Mutations in a nanobody modelled against a halobacterial redoxin

A tryptophan, set in a loop just ahead of a Cys-Ala-Pro-Cys motif, was the most distinctive residue of the site studied here. The target was a redoxin family protein from Halobacteria, possibly a single domain of it, and the binder was a nanobody of 125 residues. All structures, and all gains, losses and neutral effects described below, were estimated by computation rather than measured.

Target sequence: MNRRDALGVLAGAGITGLAGCLGSDTSGSNSDVTTTDTTEQSTESSDTGDLPLVVETLDAQGSSAGETHIPVEGTPTVLDLFATWCAPCVAQMESLRTLHEEFGADVAFVSVTNERLGGGLTMDDIRGWWTEHDGNWTVGHDPESSLMRAVRAGGLPYLVVFDADGEVTWTHRGLASEANLREAIEAVR

Starting nanobody: QVQLVESGGGSVQAGGSLRLSCVASGDTDSIKTVGWFRQAPGKEREGVAALYIEFDFTYYADSVKGRFTVSLDNAKNTVYLQMNSLKPEDTALYYCAAVSDTDDIFSPSGSDNYWGQGTQVTVSA

Folding the sequences together gives this model.
């Protein structure tokens, strides 16, 4: 389903000064900051763009709770980035299911969503979506969007095929046909 | 560039039907996905239906599923939204949108979509 809030934000173009801040003047006069701590080494972060990454996996149909590397070491991997609000991701599940039945013994299939829980979304909602659309392979959760950044996904659905050495051999933004995805998988197995 | 012009809006009693049209002109061969959105007074704009042309895949919001149908007439470069069993809650300004890719058309990305100006639908009880 589309994110309706996002549409509202677009219209709100917060640009409007909301930034509210007019900063007018707060005059700065007061600042008190005093103190602080601006410690910036806080995050560590500099590793977030690199593959392989470890992603939490869910206890869901075809999937056990735990962690997996993306890409899966030593095996060709099909990575599917999705969200439960994403309409064409529903259509993509049909081809993924078919190809998983055909190739899943020799190729790892992992679908990952970066949706944040809360605000009306629960992990059971994600599991319900997965079952409703016949997911039956590993499904993971990456609420910090580390995978989307690492593979530079610009929209959903997004597919990546890795060979057994972990190199990206094919990517696709948007809904991919079963034939194109099959060809990408055949090229790496 | 693509231009989109909607028509077909109007007033109808609850239970009635309307068919909206959206005529595309310009570089229409580049369009891969079309969709319908609506905005009721005081609410945010929401996606209603989409057609992913080369996949023959259609999507409908839960609130309209079973009542609305989107279709395309390539010869006329026209997308239709057939709206049946209309309810007062369907009252809104309806917009057509088009994009040249197949990712989710309902994502917020105003610069990527071509938009029409909208046609009003009013459903009275």
């Amino acid at each position: 389903m589309n994110r309706r809030d996002a549409l509202g934000v677009l219209a709100g173009a917060g640009i409007t000064g909301l930034a509210g801040c007019l900063g007018s003047d707060t005059s700065g006069s007061n600042s008190d900051v005093t103190t602080t701590d601006t410690t910036e080494q806080s995050t560590e972060s500099s590793d977030t763009g690199d593959l392989p990454l470890v992603v939490e996996t869910l206890d869901a149909q075809g999937s056990s709770a735990g962690e997996t590397h993306i890409p899966v070491e030593g095996t060709p991997t099909v990575l599917d980035l999705f969200a439960t609000w994403c309409a064409p991701c529903v259509a993509q599940m049909e081809s993924l299911r078919t190809l998983h039945e055909e190739f899943g013994a020799d190729v790892a299939f992992v679908s990952v969503t970066n949706e944040r829980l809360g605000g009306g979304l629960t992990m059971d909602d994600i599991r319900g979506w997965w079952t409703e659309h016949d997911g039956n392979w590993t499904v993971g959760h990456d609420p910090e969007s580390s995978l989307m950044r690492a593979v530079r996904a610009g929209g959903l659905p997004y597919l990546v095929v890795f060979d057994a050495d972990g190199e990206v051999t094919w990517t696709h933004r948007g809904l991919a046909s079963e034939a194109n995805l099959r060809e990408a998988i055949e090229a790496v197995r | 560039q693509v231009q989109l012009v909607e028509s077909g809006g109007g007033s109808v009693q609850a239970g009635g039907s309307l068919r909206l049209s959206c005529v595309a002109s310009g570089d229409t061969d580049s369009i891969k996905t079309v969709g319908w959105f609506r905005q009721a007074p005081g609410k945010e704009r929401e996606g209603v239906a989409a057609l992913y042309i080369e996949f023959d895949f259609t999507y409908y919001a839960d609130s309209v599923k079973g009542r609305f149908t989107v279709s395309l007439d390539n010869a006329k470069n026209t997308v239709y939204l057939q709206m049946n069993s209309l309810k007062p809650e369907d009252t809104a300004l309806y917009y057509c949108a088009a994009v040249s890719d197949t990712d989710d058309i309902f994502s917020p990305s105003g610069s990527d979509n071509y938009w029409g100006q909208g046609t009003q639908v009013t459903v009275s009880a």

Residues were numbered sequentially along each chain, without an antibody numbering scheme. On the target, Trp85 and Cys86 led into a helix bearing Ala87, Pro88 and Ala91. The site also included a loop from Gly155 to Pro157, and a strand residue, Arg173, followed by a loop from Gly174 to Ser177. The nanobody approached with aromatic residues from CDR2 and a polar stretch of CDR3. Each mutant was made from the running best and compared with it.

(1) With T102D, predicted binding was much weaker, and the starting design remained the running best. Thr102 in CDR3 had been hydrogen bonded to the backbone of the target's Leu175, in part through its own backbone. The mutant could not be placed on the target with confidence, so its contacts were unknown. Aspartate offers no hydroxyl to donate a hydrogen bond, and its charge may have been poorly tolerated so close to the target's main chain.

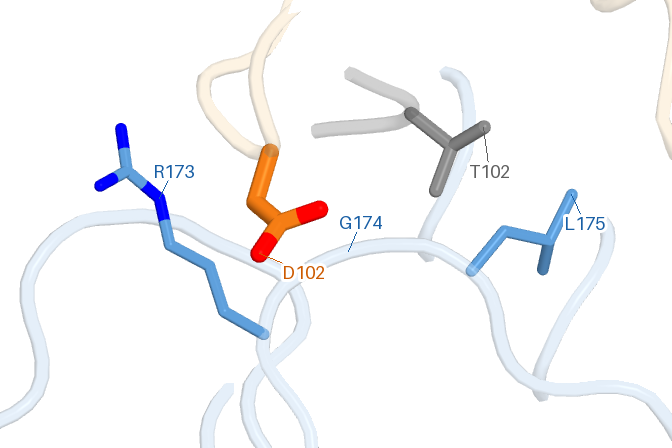
T102D laid onto the earlier pose beside the target's Arg173, Gly174 and Leu175, with the old side chain gray, the new one orange and target residues blue, as in all the close-ups. In every panel, a dashed line is a polar contact in that particular model; only those that persist from model to model count as bonds in the text.

(2) F55L and D104F together greatly reduced predicted binding, and neither was kept. Phe55 in CDR2 had rested against the target's Leu175, Ala176 and Ser177. Asp104 in CDR3 had lain against the target's Cys86 and Pro88 while forming a main-chain hydrogen bond with Leu156. No reliable arrangement of the complex emerged. Leucine may have covered its loop less well than a flat ring, or phenylalanine may have crowded the space around position 104; the pair did not separate these possibilities.

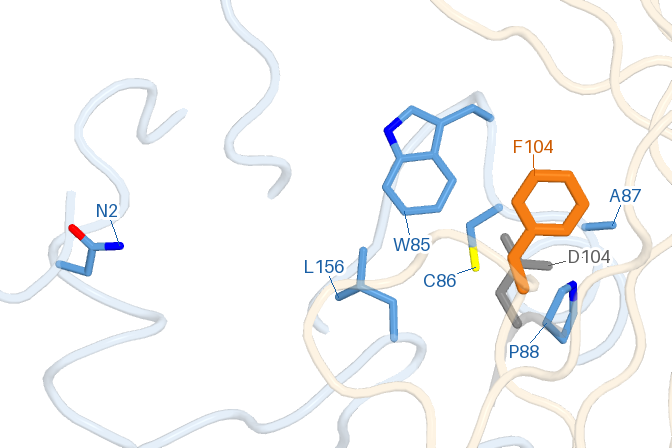
D104F with the target's Trp85, Cys86, Ala87, Pro88 and Leu156.

(3) G110R made predicted binding stronger, and this mutant became the running best. Neither the glycine nor the arginine at this CDR3 position touched the target consistently, although the nanobody adopted a different pose. The contacts did not explain the gain. An indirect effect was plausible, since replacing glycine restricts the conformations open to a loop.

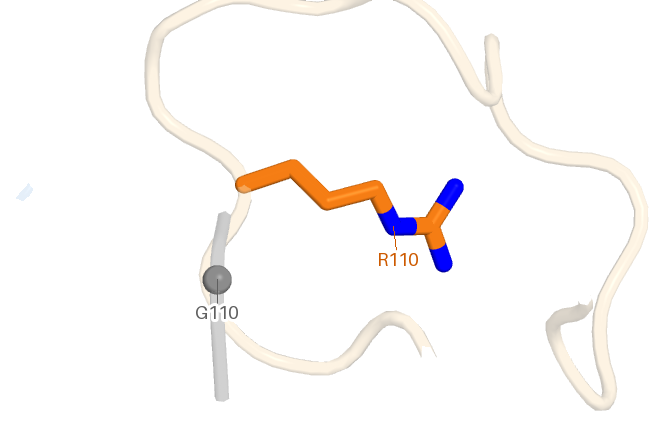
G110R, with the old binder laid onto the new pose and no target residue near enough to draw.

(4) The Y59I mutant was less likely to bind, by the model, and was set aside. Tyr59 in CDR2 had leaned on Ala87 in the target's helix. Isoleucine still reached that residue, but with the nanobody oriented differently. A broad ring may have covered the small alanine better than a short, branched side chain could.

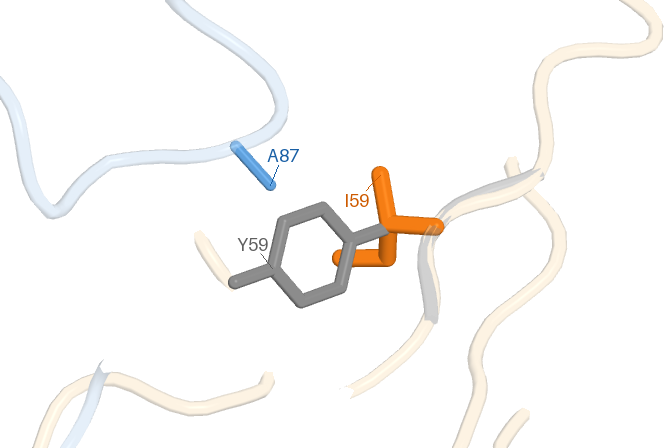
Y59I beside the target's Ala87, with the old binder laid onto the new pose.

(5) Predicted binding fell sharply with D104L, which was discarded. The aspartate's contacts with the target's Cys86, Pro88 and Leu156 gave way to a complex too uncertain to interpret. Leucine is fairly close to aspartate in size and could in principle make the same main-chain hydrogen bond, which suggested that the polar side chain itself mattered. That reading also fitted the earlier mutant carrying phenylalanine here.

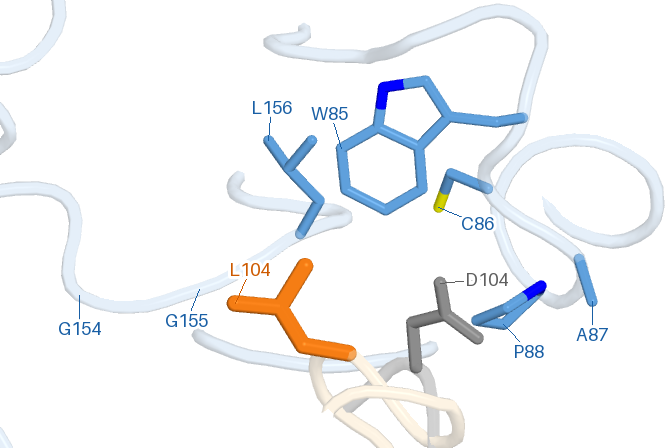
D104L laid onto the earlier pose, among the target's Trp85 to Pro88 and Gly154 to Leu156.

(6) D103E greatly improved predicted binding and joined G110R in the running best. Asp103 in CDR3 had formed a salt bridge with the target's Arg173 and a hydrogen bond to the backbone of Gly174. Glutamate kept the salt bridge and the close contact with Arg173, gave up that hydrogen bond, and now touched Gly155 as the nanobody moved somewhat. Its extra methylene probably let the carboxylate meet the arginine more comfortably while bringing the side chain against the neighbouring loop.

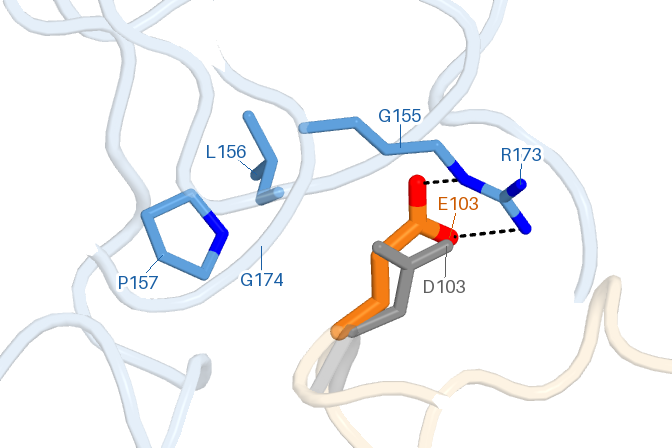
D103E with the target's Gly155, Leu156, Pro157, Arg173 and Gly174, the old binder laid onto the new pose.

(7) Combining F106M with S109G gave stronger predicted binding, and both CDR3 mutations were carried forward. Phe106 had touched the target's Ala87, whereas methionine made no lasting contact. Ser109 had made none either, and glycine only grazed the target's Leu7. These contacts did not account for the improvement, which came with a changed pose. A more pliable loop may have settled better on the site, but neither mutation could be credited alone.

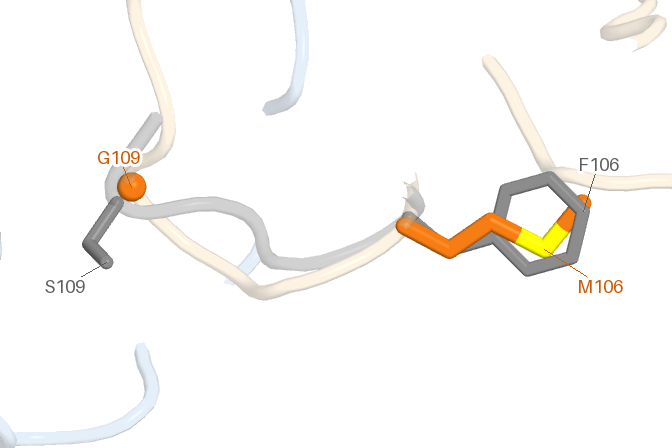
F106M and S109G, with the old binder laid onto the new pose and no target residue near enough to draw.

(8) For S107I, predicted binding was reduced, and the serine was retained. Both side chains at this CDR3 position lay against the target's Trp85. With isoleucine, however, the nanobody shifted, and its Asp104 and Pro108 lost contact with the tryptophan, while Glu103 gained a contact with the target's Gly174. The bulkier residue seemed to hold its neighbours away from the indole ring, despite being more hydrophobic itself.

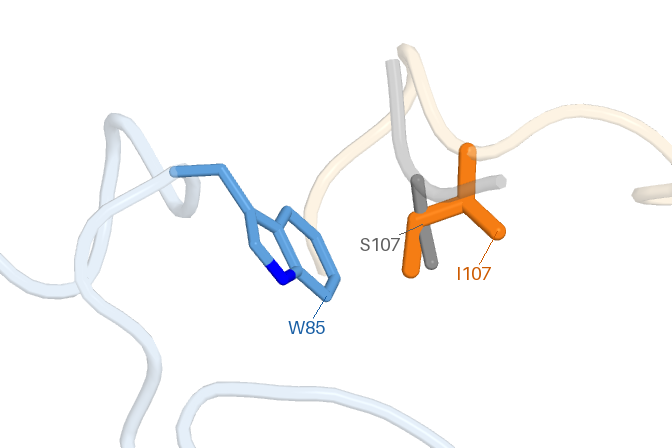
S107I beside the target's Trp85.

(9) Y114F left predicted binding essentially unchanged, so the running best kept its tyrosine. Neither ring at this position, near the end of CDR3, engaged the target consistently. The pose moved a little, but the hydroxyl appeared to contribute little to the interaction.

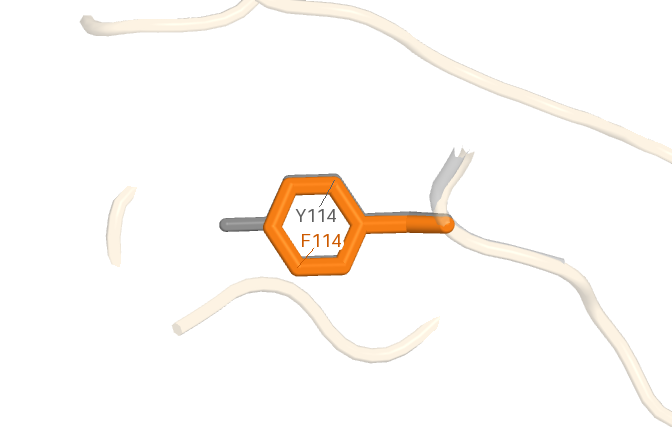
Y114F, with the old binder laid onto the new pose and no target residue near enough to draw.

(10) The mutant carrying F55Y and Y114W was far less likely to bind, by the model, and was dropped. Tyr55 preserved the contacts of phenylalanine with the target's Leu175, Ala176 and Ser177 and added a hydrogen bond to the Leu175 backbone. Trp114, like the tyrosine before it, had no persistent partner on the target. The nanobody nevertheless sat differently. Accommodating the new hydroxyl, or the larger ring at position 114, might have disturbed the fit; in either case, an added hydrogen bond did not ensure a better design.

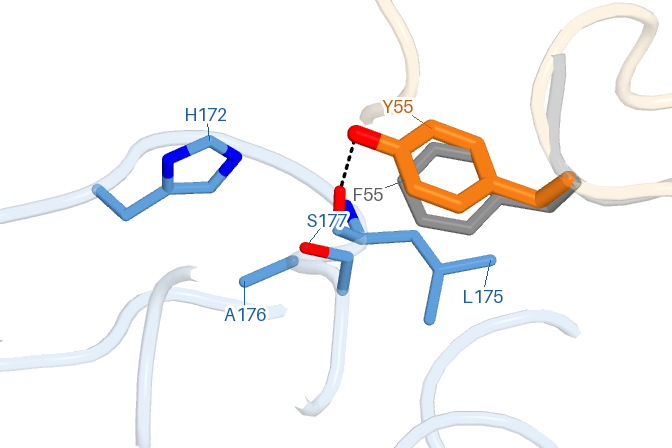
F55Y with the target's His172, Leu175, Ala176 and Ser177, the old binder laid onto the new pose.

(11) D104L, made this time on the updated running best, gave much weaker predicted binding and was rejected. By now Asp104 touched the target's Trp85, Cys86 and Pro88 and was hydrogen bonded to the backbone of Ala87, in addition to its main-chain bond with Leu156. Leucine again left the complex without a dependable pose. A carboxylate is well suited to the free amide groups at the start of a helix, and a hydrocarbon side chain probably left such groups covered without a partner.

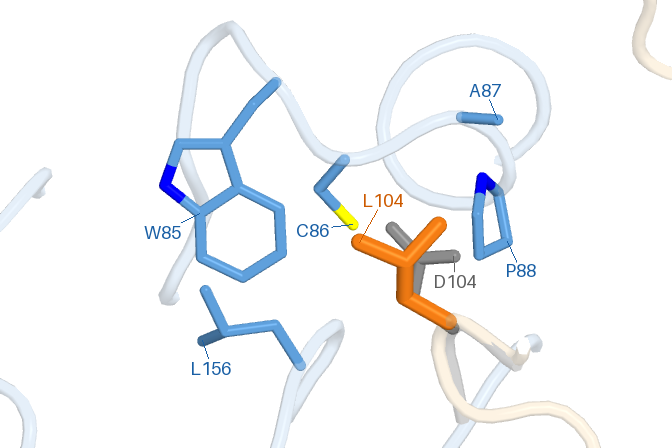
D104L laid onto the earlier pose, among the target's Trp85, Cys86, Ala87, Pro88 and Leu156.

(12) With R110K, predicted binding was about the same, and arginine stayed. Arg110 had only brushed the target's Leu7. After a modest repositioning, lysine came near the target's Arg173, yet this approach of like charges carried no evident net cost. Either long, basic residue apparently served here, consistent with an indirect role for the position.

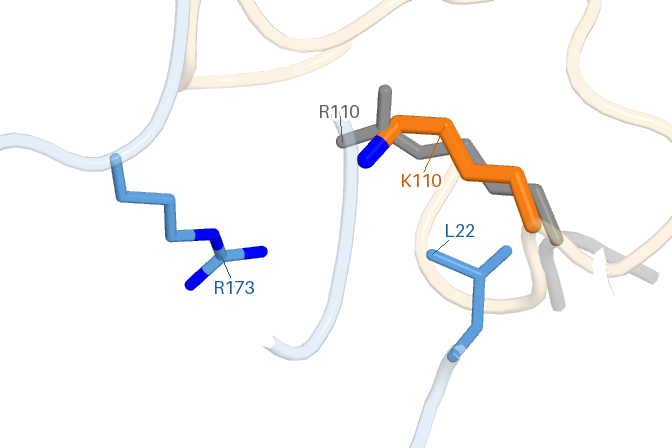
R110K with the target's Leu22 and Arg173, the old binder laid onto the new pose.

(13) Pairing T102V with S111R weakened predicted binding severely, and the running best stood. Thr102 had fitted against the target's Gly174 and Leu175 and was hydrogen bonded to the latter's backbone, while Ser111, also in CDR3, had made marginal contact with the target's Arg4. The mutant's placement was too doubtful to yield contacts. Valine has the shape of threonine without its hydroxyl, so the result agreed with T102D in suggesting a need for that group. Repulsion between the new arginine and Arg4 could also have contributed.

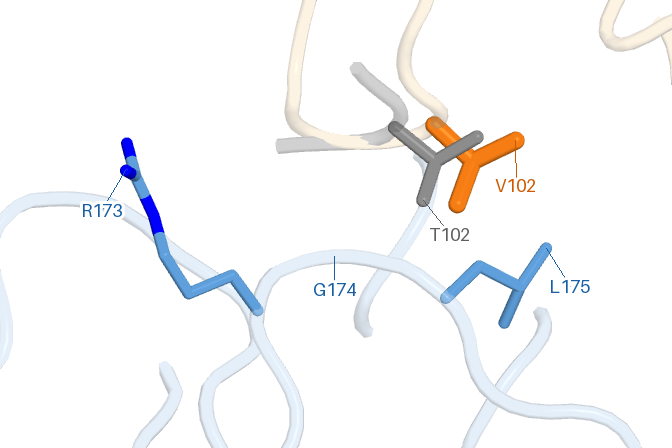
T102V with the target's Arg173, Gly174 and Leu175.

(14) Predicted binding was reduced when Y59D and S107F were introduced together, and neither was adopted. Asp59 kept the tyrosine's contact with the target's Ala87 and formed a salt bridge with Arg3. Phe107 reached beyond the serine's partner, Trp85, to the target's Gly155 and Leu156, and Glu103 gained contact with Gly174. As the nanobody shifted, however, Asp104 lost its contact with the target's Cys86 and its hydrogen bond to Ala87. The new interactions apparently did not repay that disturbance. Either mutation could have been responsible, since isoleucine had been unfavorable at each position separately.

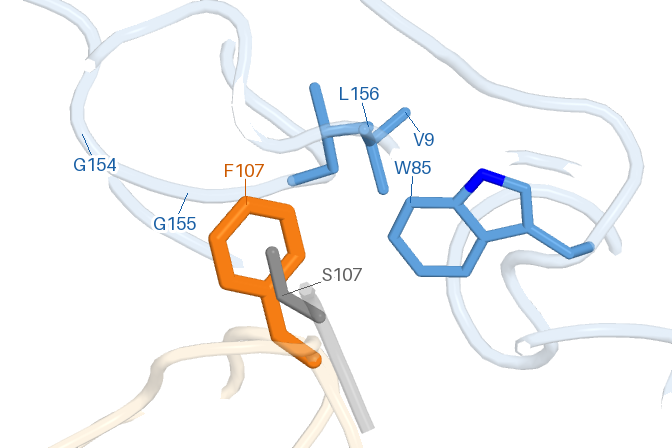
S107F with the target's Val9, Trp85, Gly154, Gly155 and Leu156.

(15) Y52F combined with R110K made predicted binding much weaker, and the pair was not kept. Tyr52 in CDR2 had rested on the target's Pro88; phenylalanine touched both Pro88 and Ala87, while Lys110 left Leu7 and again approached the target's Arg173. The nanobody moved, and its Tyr59 met the target's Leu10, but Phe57 parted from Ala87, Thr102 from Gly174 and Ser107 from Trp85. Because R110K alone had been neutral, suspicion fell on Y52F or on the combination. The tyrosine hydroxyl may have helped position the binding loops, although no hydrogen bond from it to the target was seen.

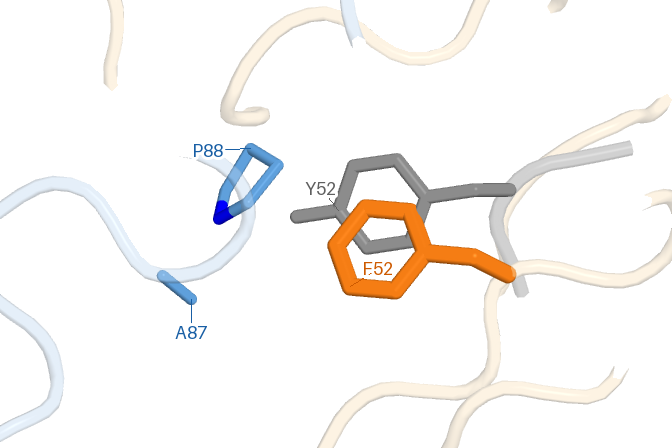
Y52F beside the target's Ala87 and Pro88.

(16) F57Y with P108V gave a mutant that was less likely to bind, by the model, and the running best was unaltered. Tyr57 in CDR2 retained the contacts of phenylalanine with the target's Ala87 and Ala91 and added a hydrogen bond to the Ala87 backbone. Pro108 in CDR3 had lain against the target's Trp85, whereas valine, in a different pose, merely skimmed Gly12 and Ala13. Proline both stiffens a loop and stacks well on an indole, so its removal was a plausible cause, though it was never tested alone.

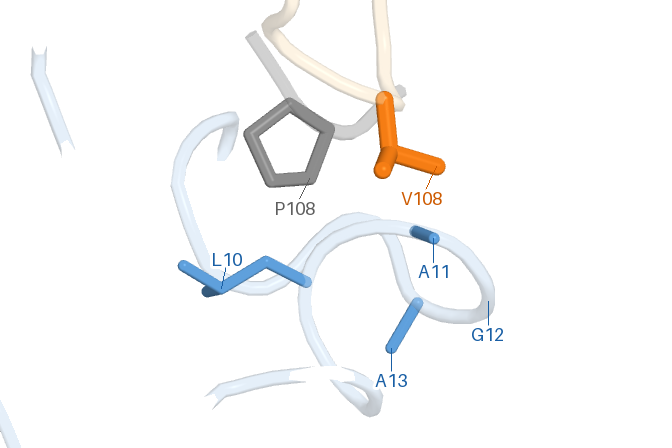
P108V with the target's Leu10, Ala11, Gly12 and Ala13, the old binder laid onto the new pose.

The best design overall was mutant 7, which carried D103E, F106M, S109G and G110R, all in CDR3. Its predicted binding was much stronger than that of the starting nanobody, and its interface was modelled with confidence.

Final nanobody: QVQLVESGGGSVQAGGSLRLSCVASGDTDSIKTVGWFRQAPGKEREGVAALYIEFDFTYYADSVKGRFTVSLDNAKNTVYLQMNSLKPEDTALYYCAAVSDTEDIMSPGRSDNYWGQGTQVTVSA

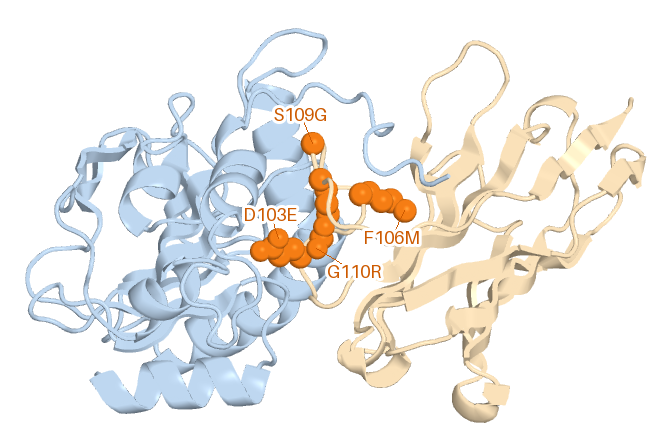
The whole final complex, with the target pale blue, the binder pale orange and the side chains that differ from the start shown as orange spheres.

For this target, the predictions favored an interface centred on three consecutive polar residues of the nanobody. Position 102 was best served by threonine, hydrogen bonded to the backbone of the target's Leu175. Position 103 preferred glutamate to aspartate, pairing with the target's Arg173 while touching Gly155. Position 104 called for aspartate at the start of the target's helix, bonded to the backbones of Ala87 and Leu156. Beside them, a small serine at 107 and a proline at 108 shared the target's Trp85 with Asp104.

In CDR2, the predictions favored keeping the original aromatic residues: Tyr52 on the target's Pro88, Phe55 along Leu175 to Ser177, Phe57 over Ala87 and Ala91, and Tyr59 on Ala87. Only at position 59 was this tested by a single mutation. Outside the main contacts, they favored a basic residue over glycine at 110, and Met106 and Gly109 as a pair. They weighed against hydrophobic replacements at 104, loss of the hydroxyl at 102 and bulk at 107, and against counting on a new hydrogen bond or salt bridge when the mutant also displaced the nanobody from its existing fit.